Minibinder variants against the CS1 type fimbrial major subunit

The target was the CS1 type fimbrial major subunit.

Target sequence: MFKKFAIAVPMTLLALSSSMAFAAEESRTSINITAEIPSRSFHALPVNPDFGKDERMHYDVSSRSLTDVRGTFDVKHTNGSVGAYVVGGPTPLFNGDPAAIIPLTYTFNGKVLTATSQEVVGDEESNYGMRADLVITAGKVFDNHVGLYTANPVVMFDAIPRI

Starting binder sequence: QSYYFGQAYSGGEVYYVAAPDRELAREIAEVLQASGRPFSPEALRRASEEARRRRRERERSLEDQ

A model of the two together, with the target as the first chain:
Amino acid sequence: MFKKFAIAVPMTLLALSSSMAFAAEESRTSINITAEIPSRSFHALPVNPDFGKDERMHYDVSSRSLTDVRGTFDVKHTNGSVGAYVVGGPTPLFNGDPAAIIPLTYTFNGKVLTATSQEVVGDEESNYGMRADLVITAGKVFDNHVGLYTANPVVMFDAIPRI
Amino acid sequence: QSYYFGQAYSGGEVYYVAAPDRELAREIAEVLQASGRPFSPEALRRASEEARRRRRERERSLEDQ
């Protein structure tokens, strides 16, 4: 068995980890193959690949509002148009108290996103490819909105086939 | 056989969602979002299995009416 030669491997950590990871080759070795094959003629990708990794909305005391988050996307679909939606609907900012959420509005290419797909880039423009902005705008901040707020939205872009 | 393709964008990462139709792709994304788990290939696989199970259960329920 190959594990009998693992004595030279830094897996000496095994003595520290009582849950034996190497025995898990038998118990953790279920091989899971997932293939997600996008259309070669379809994409919606942020121009800045780091967009969405650490976006901050800053509180402006004078306006009592949070600043927008904005990201530009390269969008293309040669066989139709592009739709978009927020999975589960517009995800709000949340601080752990469901009574104190701050609503977020998600706007892509000037269209307000909902829980259901709508065309955001038409067939002709998507065929050439274009750049379009995702803009995330916070609702009004009130006195009960205190603390650290986060949101982890999922924006789905779908390929709408040409009829 | 045509497959529907979409891109889910979350947390600065792009995930590709593929399903036999747009409704199942949407259901996969919804199951994954509701789970609260980080998006990953394994999480997408589990969400796909769950979405397919729910579709089968709905179809079975309709047959019993």

Nothing was measured in the lab, and all structures and effects came from computational prediction.

The first variant combined Y4L and Y9F in the binder's first strand, where neither tyrosine had reliable contacts because the starting design could not be placed with confidence. One would expect it to bind more tightly than the start, and it became the running best. L4 grazed target A159, while F9 lay against target P46, F51, G52 and F73 and formed a backbone hydrogen bond with V155. That largely nonpolar site may prefer a ring without a hydroxyl, though the replacements were not separated.

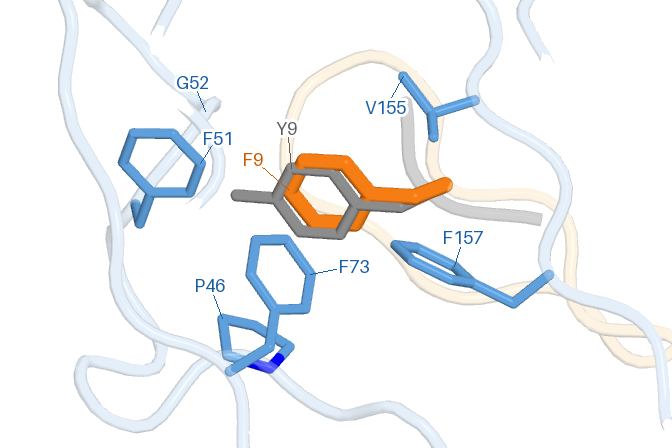
Y9F with target P46, F51, G52 and F73, showing the old side chain in gray, the new one in orange and target residues in blue. In every panel, a dashed line is a polar contact in that particular model; the text goes by what most predictions agree on, which may be fewer bonds.

Next came Q7N and R26G. Q7 had rested on target F42, H43 and A44 and hydrogen-bonded to the backbones of A44 and F157, while R26, in the first helix, had leaned on target Y85. The predicted effect on binding was unfavorable, and the complex became uncertain. Asparagine may be too short to reach A44, and glycine both removes a side chain and tends to loosen helices.

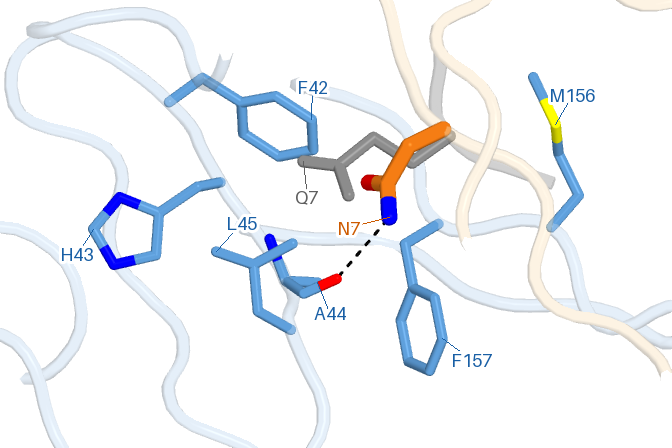
Q7N beside target F42, H43, A44 and F157.

Q7N was then paired with F5L, at a strand residue that had only brushed target F42, D158 and A159. The modelled interaction suffered, again without a reliable placement. Q7N, common to both variants, was the likelier cause.

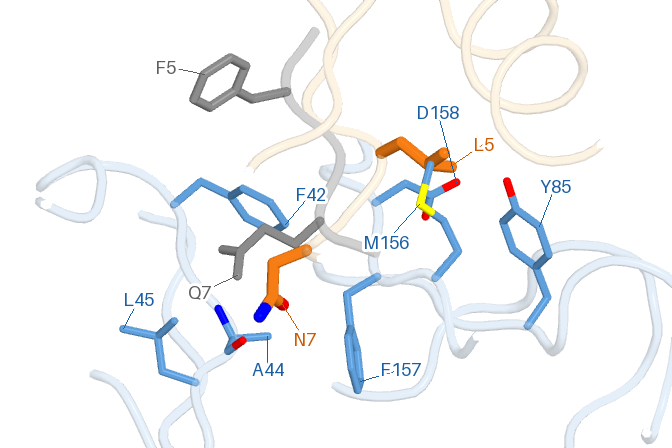
Q7N and F5L laid onto the earlier design's pose, near target F42, A44 and D158.

F9A and F39D replaced the ring lying against target P46, F51 and F73 and a loop residue resting on target V154. Predicted binding dropped sharply, leaving no trustworthy pose. Alanine would leave the ring's site empty, and aspartate would bring charge to a nonpolar contact, so either could have been responsible.

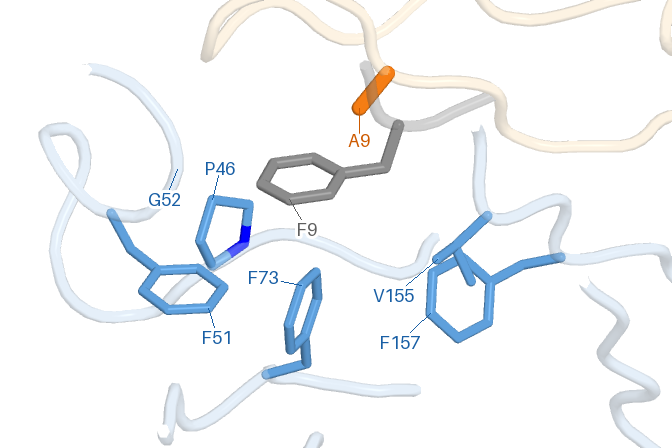
F9A laid onto the earlier design's pose, with target P46, F51 and F73.

G12S and V17A altered a loop glycine hydrogen-bonded to the backbone of target G52 and a second-strand valine touching target M156. Computed affinity came out behind the running best, and the binding geometry was uncertain. The turn may need glycine's flexibility, or the smaller alanine may have weakened the strand and its packing.

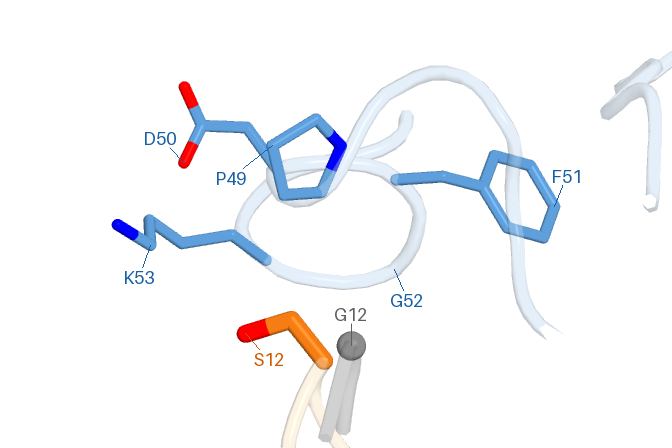
G12S near target F51, G52 and K53.

R26Q and F39L revisited the binder's contacts with target Y85 and V154, respectively. One would expect this variant to bind far more weakly, and it could not be placed reliably. The old contacts did not explain so large a loss from fairly mild replacements.

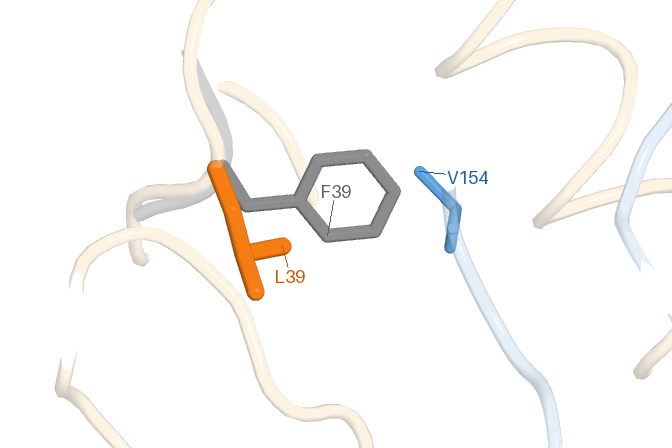
F39L laid onto the earlier design's pose, beside target V154.

G12Q changed the turn beside target G52 again, this time with R22D. In the first helix, R22 had formed a salt bridge with target D158, hydrogen-bonded to S117 and touched I160. The predicted effect was strongly unfavorable, with no dependable pose. Aspartate would probably repel D158, although losing the glycine may also have mattered.

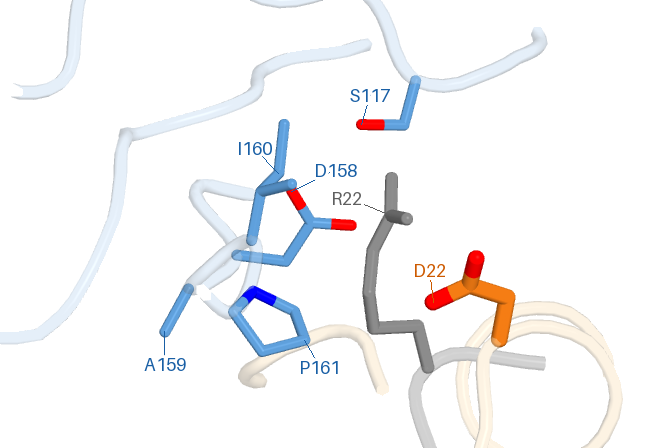
R22D laid onto the earlier design's pose, with target S117, D158 and I160.

A8I was tried alone, at a first-strand alanine that had scarcely reached target V154, V155 and M156. The modelled interaction benefited, and A8I was kept. I8 packed against target M156, which binder V17 ceased to do, and new hydrogen bonds joined binder S10 to the target's P153 backbone and binder Y16 to target E36. Isoleucine suits strands and probably covered the methionine better.

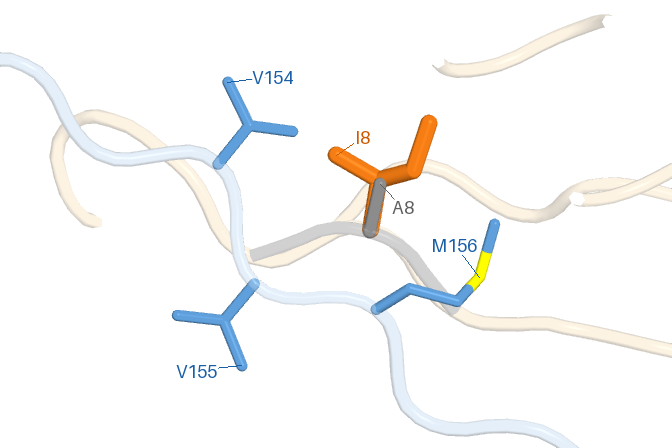
A8I with target V154, V155 and M156.

F5L returned by itself, replacing the ring that had skimmed target F42, D158 and A159. Predicted binding rose, and the variant became the running best. L5 formed a backbone hydrogen bond with target A159, although binder Q7 lost its packing on target F42. Leucine may have let the strand settle closer, and the result further implicated Q7N in the earlier pairing.

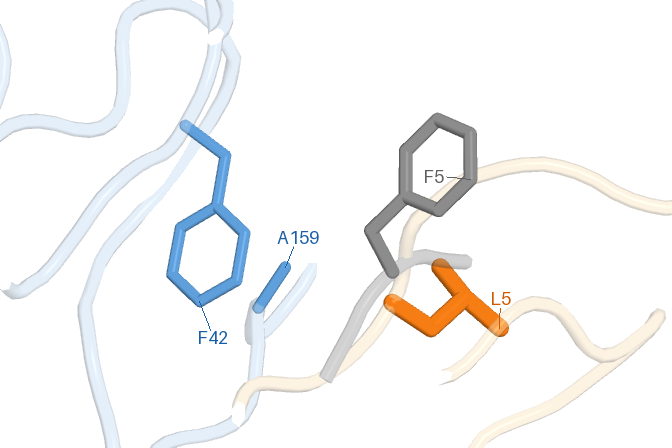
F5L beside target F42 and A159.

G11W and Y16N changed a loop glycine that had grazed target G52 and K53 and a second-strand tyrosine that had packed against and hydrogen-bonded to target E36. Computed affinity fell far behind the running best. W11 touched target N152, N16 hardly reached E36, and binder V17 regained target M156. The added contacts did not compensate, perhaps because tryptophan strained the turn.

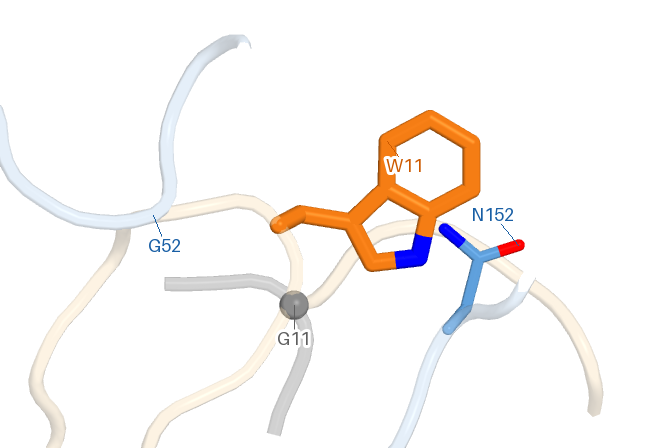
G11W near target G52 and N152.

Y16P replaced the same partner of target E36, together with L62G in a tail with no lasting target contact. One would expect this variant to bind more tightly, and both replacements were carried forward. P16 only brushed E36 and G62 stayed free, so the contacts did not explain the gain. The E36 hydrogen bond was apparently dispensable, which pointed toward G11W in the preceding loss.

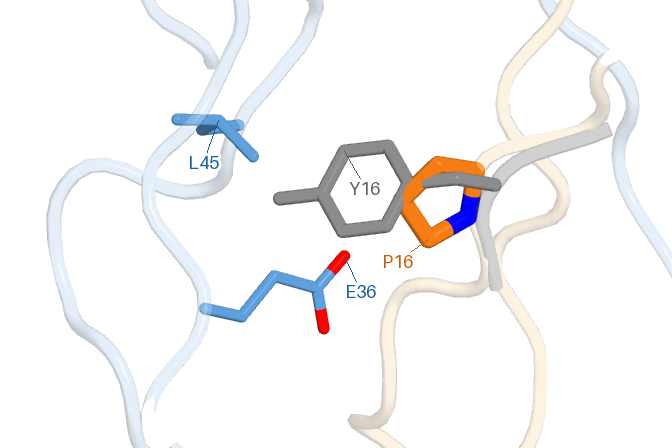
Y16P with target E36 and L45.

G11P then changed only the glycine at the edge of target G52 and K53. Its predicted effect was strongly unfavorable, and the placement became unreliable. Since G11 had made so little contact, the likely problem was that rigid proline could not adopt the turn's shape.

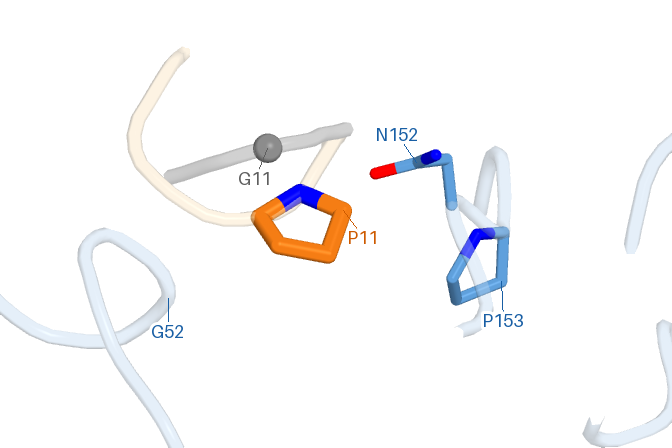
G11P near target G52, N152 and P153.

Q7F and Q33V replaced two glutamines. Q7 had touched target H43 and hydrogen-bonded to the A44 and F157 backbones, while Q33, in the first helix, had rested on target V87 and V154 and hydrogen-bonded to the V87 backbone. The modelled interaction benefited, and both were kept. F7 packed against F42 and H43 and retained the F157 bond, while V33 still touched both valines. Binder L4, V14 and V17 gained packing on target F42, P46 and M156, respectively. Better nonpolar packing plausibly outweighed the lost hydrogen bonds, which included one from binder R26 to target A115.

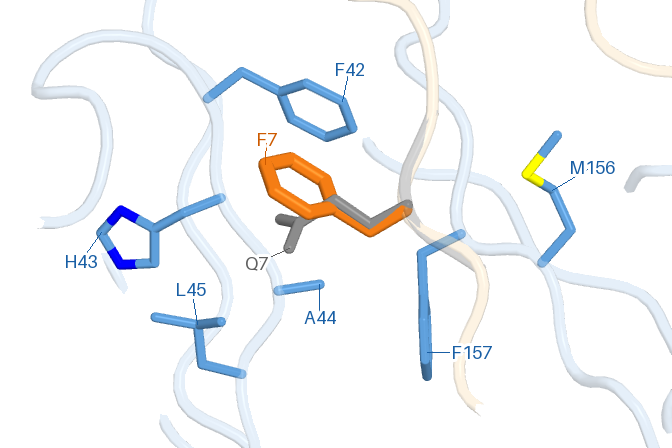
Q7F with target F42, H43, A44 and F157.

S2D and F39V changed a residue with no persistent target contact and the loop ring resting on target V154. Predicted binding rose, making this the running best. D2 stayed free, V39 only grazed V154, and binder R26 left target Y85. The contacts offered no explanation, but neither the ring at 39 nor the Y85 contact appeared essential.

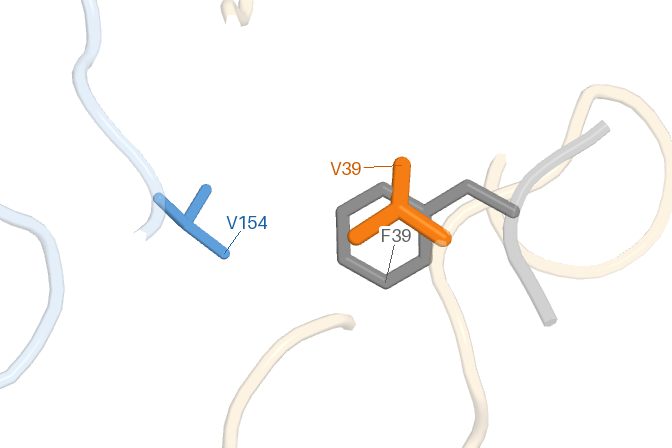
F39V beside target V154.

L4A and I8M altered first-strand residues packed against target F42 and M156, respectively. Computed affinity came out behind the running best. A4 scarcely reached F42, while M8 touched both V154 and M156. Binder R26 regained target Y85, but binder F9 lost target P46 and binder R22 lost its hydrogen bond to target A159. Less cover on F42 or a more flexible side chain at 8 may have loosened the strand.

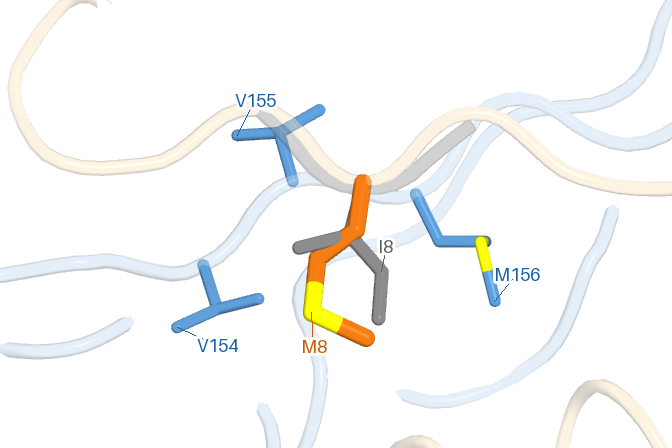
I8M with target V154, V155 and M156.

F9W and V39I enlarged the ring lying against target P46, F51 and F73 and the valine near target V154. One would expect this variant to bind about as tightly as the running best, which stayed unchanged. W9 additionally touched target G52, L134 and V155 and hydrogen-bonded to the F51 backbone, while I39 packed against V154 and binder F7 reached target L45. The site seemed to have room for tryptophan, but the extra contacts brought no clear gain.

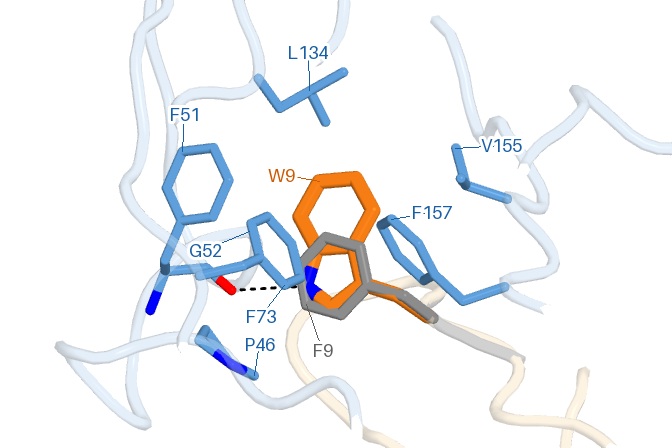
F9W with target P46, F51, F73 and L134.

L5F and F9I changed the leucine backbone-bonded to target A159 and the ring against target P46, F51 and F73. The predicted effect was strongly unfavorable. Both positions kept their backbone bonds, but I9 touched target F73 and F157 without reaching P46 or F51. Binder S10 and R22 lost hydrogen bonds to target P153 and A159, despite new packing by binder F7 and R26. Isoleucine probably filled the ring's site poorly, though L5F also undid an earlier gain.

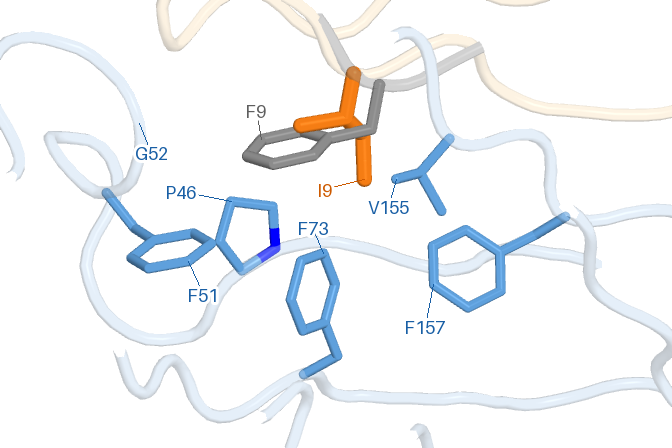
F9I with target P46, F51, F73 and F157.

F7Q alone restored glutamine where the ring had rested on target F42 and H43. The modelled interaction was essentially unaffected, and F7 was retained. Q7 gave up F42 but regained its hydrogen bond to the target's A44 backbone, while binder R22 lost its bond to target A159. Packing and hydrogen bonding seemed to trade evenly at 7, suggesting that Q33V had supplied much of the earlier joint gain.

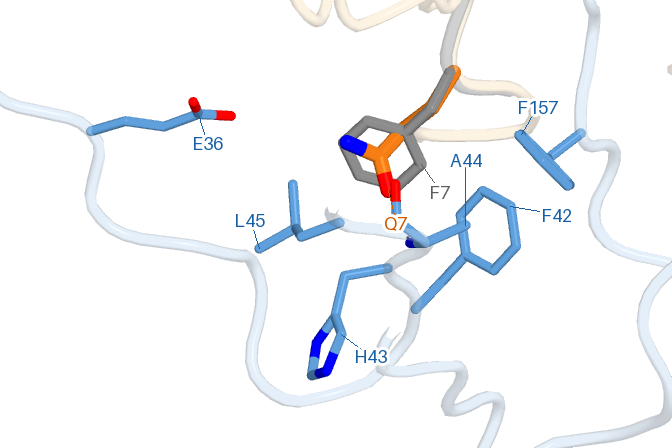
F7Q with target F42, H43, A44 and F157.

The best design carried S2D, Y4L, F5L, Q7F, A8I, Y9F, Y16P, Q33V, F39V and L62G. It had a confidently modelled interface and was predicted to bind far better than the start.

Final binder sequence: QDYLLGFIFSGGEVYPVAAPDRELAREIAEVLVASGRPVSPEALRRASEEARRRRRERERSGEDQ

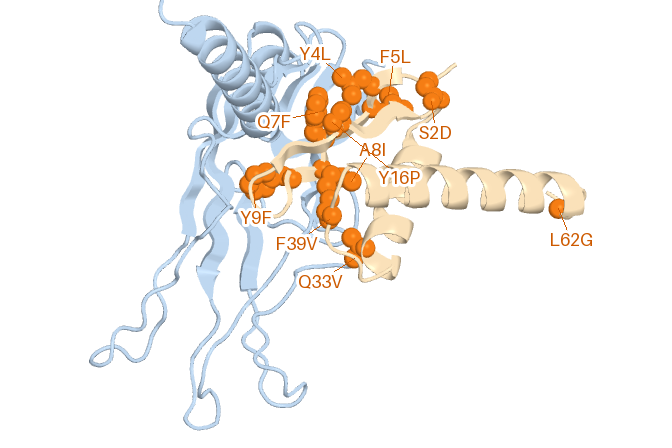
The final complex, with the target in pale blue, the binder in pale orange and side chains that differ from the start as orange spheres.

The predictions favored a binder strand paired with the target's backbone, through positions 5, 7, 9 and 10 to target A159, F157, V155 and P153. Single replacements supported leucine over phenylalanine at 5, isoleucine over alanine at 8 against target M156, and either phenylalanine or glutamine at 7. Combined replacements suggested leucine at 4 against target F42, phenylalanine or tryptophan at 9 against target P46, F51 and F73, and glycines at 11 and 12. From the helix, they suggested arginine at 22 facing target D158 and valine at 33 against target V87 and V154. Binder E13 also formed a salt bridge with target K53, though it was never varied.

The clearest thing to avoid was proline at 11. Asparagine at 7, alanine or isoleucine at 9, tryptophan at 11, replacement of G12 and aspartate at 22 were also disfavored, but each was seen only alongside another replacement.